The target is peptidyl-prolyl cis-trans isomerase.

Target sequence: MADQTLTLTLDTGNGEGGDVVIKLRPDLAPGHVERITELAQEGFYDGVVFHRVIPGFMAQGGDPTGTGMGGSDKPDLKAEFNAEPHVRGTCSMARTQVPDSANSQFFICFDDARFLDNQYTVWGQVESGMEHIDALPKGEPPREPGKIVKATVA

Starting minibinder sequence: SEALKREALRKANNNLQQAMNYLLTLAFFSDIPKDEIMDVQIEIAGEFDKELGEKIKKVFEDYKKGEQTWANLFRAFKKIGKLVDEWAASQ

All structures and binding effects described here come from computational prediction, not from laboratory measurement.

## Design 1: F28Y+I32R

In binder helix 2, F28 rests against the target's I54, F57 and F115, and its backbone hydrogen-bonds to R52. The binder's loop residue I32 grazes target Q97. How would you characterise the predicted outcome of F28Y+I32R?

Binding is predicted to be impaired, so the starting sequence remains the baseline, the best design so far. The variant cannot be placed reliably on the target. An added hydroxyl may suit the nonpolar patch poorly, but either swap could be responsible.

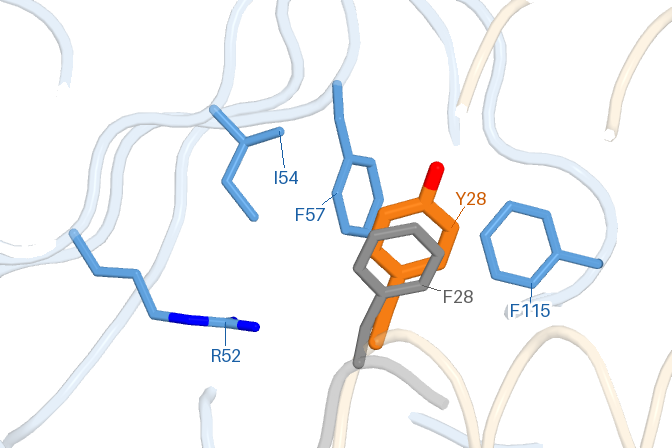
F28Y is shown with the old side chain in gray, the new one in orange, and target residues R52, I54, F57 and F115 in blue. Throughout, dashed lines are the polar contacts of just the one model drawn; the discussion ignores those that don't recur across predictions.

## Design 2: N15D

The binder's N15 lies in a loop and makes no lasting contact with the target. Does N15D leave predicted binding better or worse than the baseline?

Neither; it looks about equal, and the baseline stays. D15 also stays clear of the target, which probably explains why the new charge matters little.

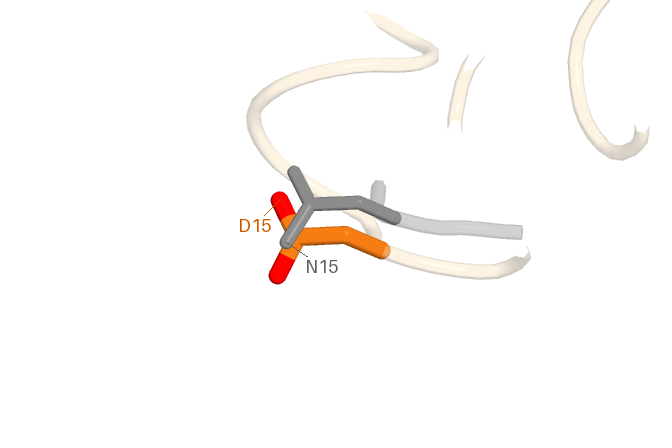
N15D is shown with no target residue near enough to draw.

## Design 3: N21T

N21, in binder helix 2, lies against target F115. How does the N21T variant compare with the baseline in predicted affinity?

It falls short and is dropped. No dependable binding arrangement emerges, so there are no new contacts to inspect. Threonine branches close to the backbone and may fit this helical site awkwardly.

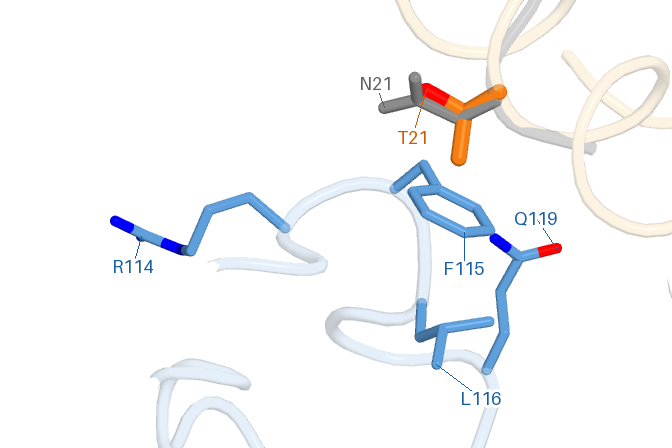
N21T is shown with target residues R114, F115, L116 and Q119.

## Design 4: W70N

W70, in binder helix 5, touches the target's I54 and E140 and hydrogen-bonds to the latter. Does W70N weaken or strengthen the modelled grip?

It greatly strengthens the predicted grip and becomes the baseline. N70 keeps both contacts and the hydrogen bond, while binder T25 loses touch with target F115. The contacts do not explain so large a gain. Perhaps a compact amide serves E140 without the need to accommodate a bulky ring.

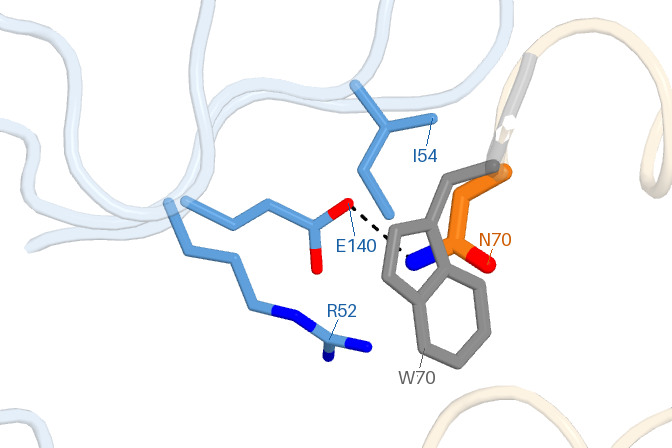
W70N is shown with target residues R52, I54 and E140.

## Design 5: F28L

The ring of binder F28 sits among the target's I54, F57 and F115, with its backbone bonded to R52. What binding outcome would you expect from F28L?

Predicted binding is impaired, and F28 stays. Leucine keeps the R52 bond and still meets F57 and F115, but no longer reaches I54. Binder S30 also loses contact with target Q97. A flat phenyl ring probably fits these aromatic neighbours better than a smaller, branched chain.

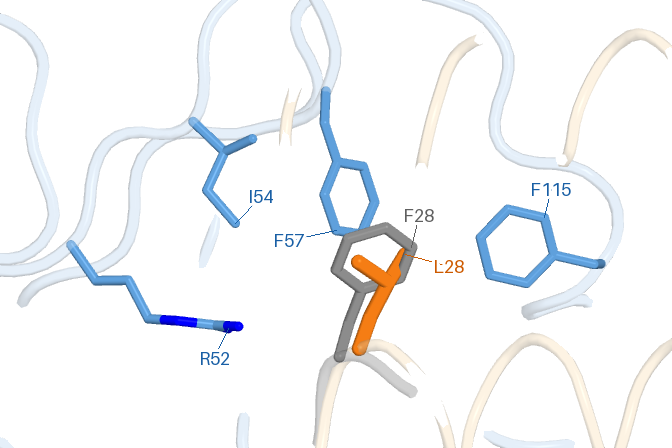
F28L is shown with target residues R52, I54, F57 and F115.

## Design 6: N70S+A71Y

In binder helix 5, N70 touches target I54 and E140 and hydrogen-bonds to E140, while A71 meets target P55. Is modelled binding better or worse with N70S+A71Y?

Worse, so neither swap is kept. S70 retains I54 and the hydrogen bond but no longer nestles against E140, and Y71 still meets P55. Serine may be too short or tyrosine too bulky; the pair cannot separate these possibilities.

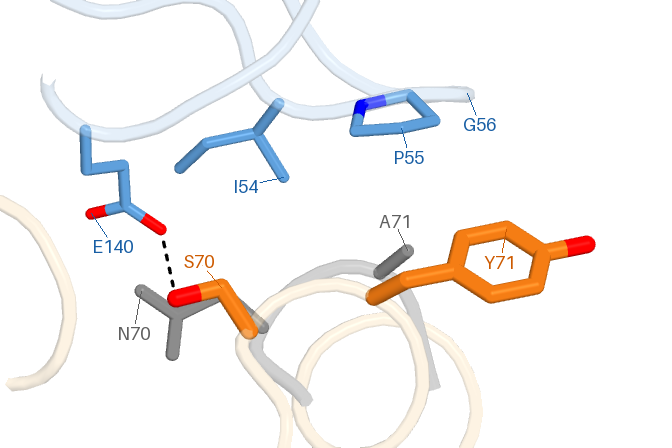
N70S+A71Y is shown with target residues I54, P55, G56 and E140.

## Design 7: Y22I+F77I

Y22 in binder helix 2 only brushes target Q119, and F77 in helix 5 has no persistent target partner. How does Y22I+F77I compare with the baseline in computed affinity?

It outperforms the baseline, and both swaps carry forward. I22 remains marginal to the interface, while I77 now rests against target F115. Binder F28 loses its contact with target I54. Extra nonpolar cover for F115 is a plausible reason for the gain, though neither swap is tested alone.

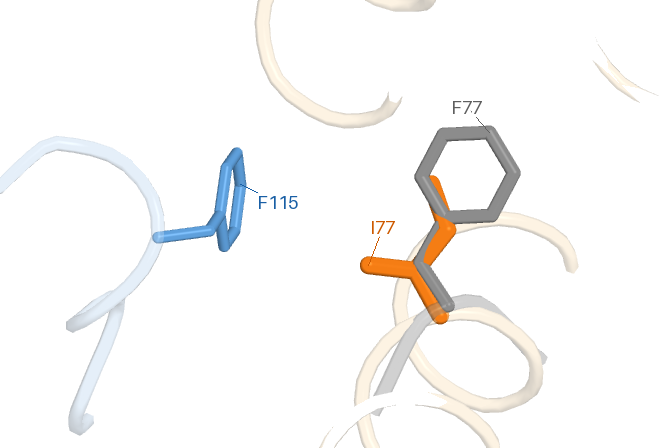
F77I is shown with target residue F115.

## Design 8: N21S

Binder N21 leans on target F115 from helix 2. Does N21S loosen or tighten the predicted grip?

Neither; it is essentially unchanged, and N21 stays. Serine keeps the F115 contact and makes a backbone hydrogen bond to target Q119. Since serine and threonine both carry a hydroxyl, threonine's extra methyl branch looks like the reason N21T fares worse.

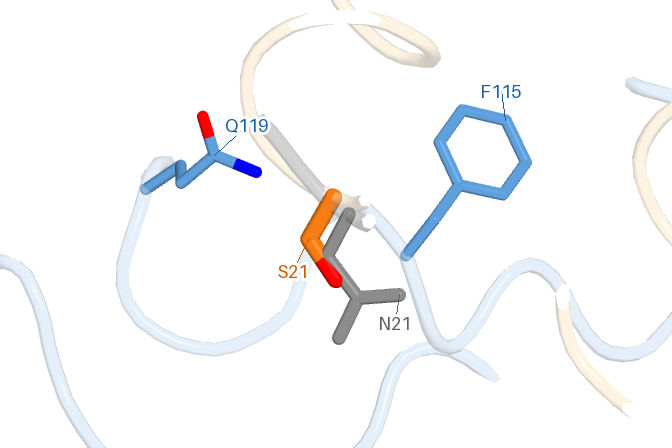
N21S is shown with target residues F115 and Q119.

## Design 9: I22V+L24I

In binder helix 2, I22 skims target Q119 and L24 presses against target F115. How would you describe the modelled effect of I22V+L24I?

Predicted binding is about unchanged, so the baseline stands. V22 still skims Q119, and I24 still meets F115. Both swaps preserve nonpolar character, which may be why little changes.

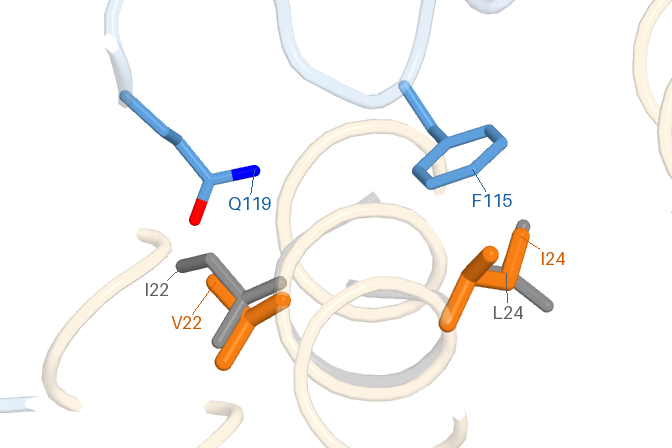
I22V+L24I is shown with target residues F115 and Q119.

## Design 10: L24A

Binder L24 is one of the helix 2 side chains surrounding target F115. Does L24A leave predicted binding better or worse than the baseline?

Far better, and this becomes the new baseline. A24 still touches F115, and binder K78 gains a contact with target D112. Alanine favors helices, and its small size may let the binder settle more closely around F115 than leucine or isoleucine allows.

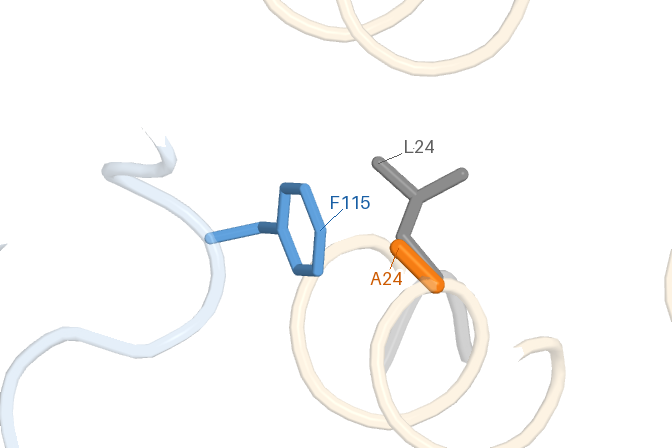
L24A is shown with target residue F115.

## Design 11: L26Q

L26, in binder helix 2, makes only glancing contact with target Q97. Where does the L26Q variant stand against the baseline in expected affinity?

It matches the baseline closely and is not adopted. Q26 meets Q97 just as lightly, suggesting that this position is too peripheral for its polarity to matter much.

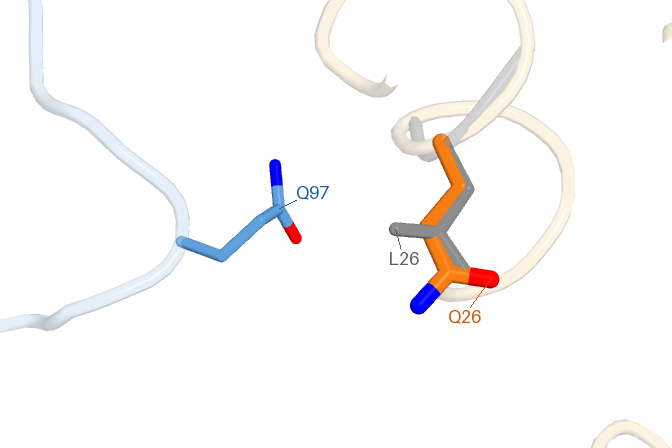
L26Q is shown with target residue Q97.

## Design 12: F29N+N70W

F29, in binder helix 2, lies against target F57, L116 and Y120, with a backbone hydrogen bond to Q97. Binder N70 touches target I54 and bonds to E140. Does F29N+N70W weaken or strengthen the computed grip?

It weakens it, and the baseline holds. N29 hydrogen-bonds to Y120 but gives up the nonpolar contacts and the Q97 bond. W70 keeps I54 and the E140 bond, and also leans on E140. Losing the ring at 29 probably costs something, but this design also reverses the favorable W70N swap, so F29N cannot take the blame alone.

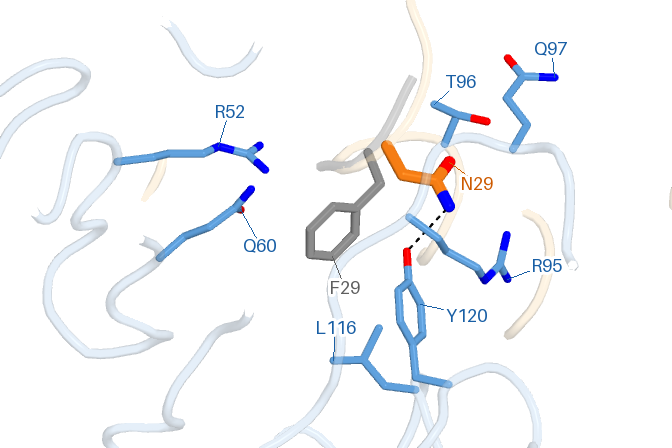
F29N is shown with nearby target residues, including Q97, L116 and Y120.

## Design 13: K78R

K78, in binder helix 5, forms a salt bridge with target D111. It also touches target D112 and hydrogen-bonds to that residue's backbone. What is the predicted binding outcome of K78R?

It is essentially unchanged, and K78 stays. Arginine loses the D112 interactions but keeps the salt bridge, which suggests that the charge pairing matters most here.

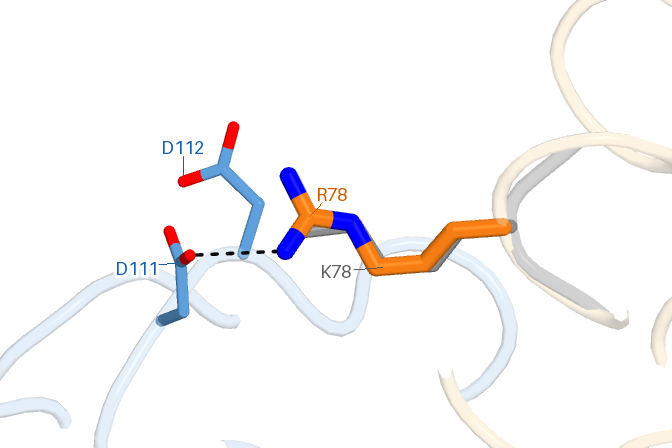
K78R is shown with target residues D111 and D112.

## Design 14: A24I+K78I

Binder A24 sits against target F115, while binder K78 engages the target's acidic D111 and D112. Is the binder expected to hold better or worse with A24I+K78I?

Far worse, so both swaps are discarded. I24 still meets F115, but I78 has no salt bridge and only grazes D112. Binder T25 loses its hydrogen bond to the F115 backbone, and binder F74 parts from target A113. Lost charge pairing and renewed bulk at 24 may both contribute, in unknown shares.

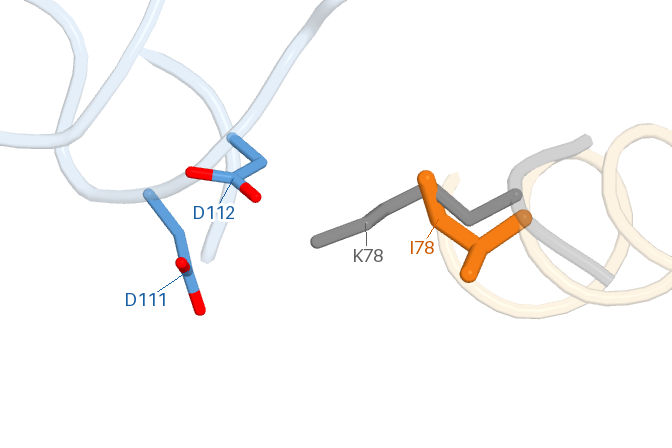
K78I is shown with target residues D111 and D112.

## Design 15: F28H

In the baseline, binder F28 contacts target F57 and F115 and bonds through its backbone to R52. How does F28H compare in modelled affinity?

It falls short of the baseline, so F28 remains. Histidine keeps the same partners, and the contacts alone do not account for the drop. Its smaller, more polar ring may suit the target's phenylalanines less well.

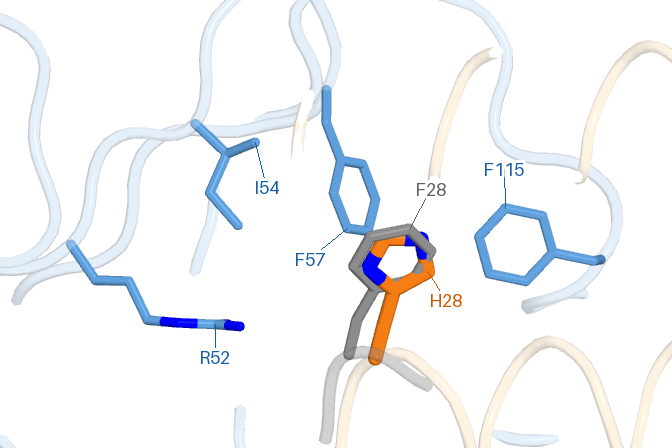
F28H is shown with target residues R52, I54, F57 and F115.

## Design 16: T25R

T25, in binder helix 2, tucks against target L116, Q119 and Y120, hydrogen-bonding to Q119 and the backbone of F115. Does T25R weaken or strengthen the predicted grip?

Neither; it is about the same, and T25 stays. Arginine keeps the L116, Q119 and Y120 contacts and the Q119 bond. It trades the F115 bond for one to target Q97 and brings its positive charge near target R95, so gains and losses may cancel.

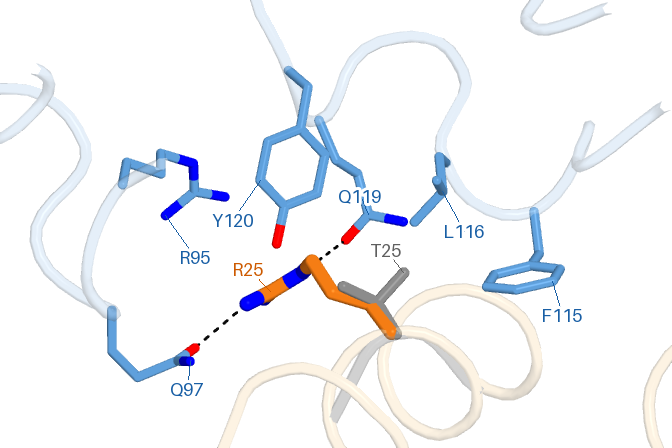
T25R is shown with target residues R95, Q97, F115, L116, Q119 and Y120.

## The best design

The best design of the series carries Y22I+L24A+W70N+F77I. It is predicted to bind far better than the start, and its interface is modelled with confidence.

Final sequence: SEALKREALRKANNNLQQAMNILATLAFFSDIPKDEIMDVQIEIAGEFDKELGEKIKKVFEDYKKGEQTNANLFRAIKKIGKLVDEWAASQ

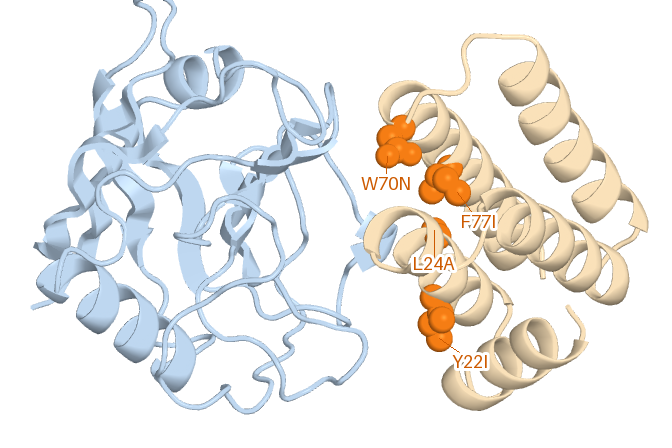
The final complex is shown with the target in pale blue, the binder in pale orange, and side chains that differ from the start as orange spheres.

## What this target wants

The predictions favor a close, largely nonpolar fit around the target's F115 and F57, supplied by binder A24, F28 and F29 in helix 2 and F74 and I77 in helix 5. Position 24 does best small, and position 28 prefers phenylalanine to leucine or histidine. Support for F29 and I77 comes only from paired swaps and their contacts, and F74 is never varied.

Around that patch, the predictions favor polar partners: asparagine over tryptophan at binder position 70, beside target E140, and lysine or arginine at 78, facing target D111. Near target Q119, binder position 21 accepts asparagine or serine, and 25 accepts threonine or arginine. Binder positions 15, 22 and 26 lie at or beyond the edge of the interface and appear tolerant.

The swaps to avoid, on these predictions, put threonine at 21, bulk at 24 or 70, or a smaller side chain at 28. The pairs F28Y+I32R, N70S+A71Y, F29N+N70W and especially A24I+K78I are also disfavored, so removing the ring at 29 or the positive charge at 78 looks risky.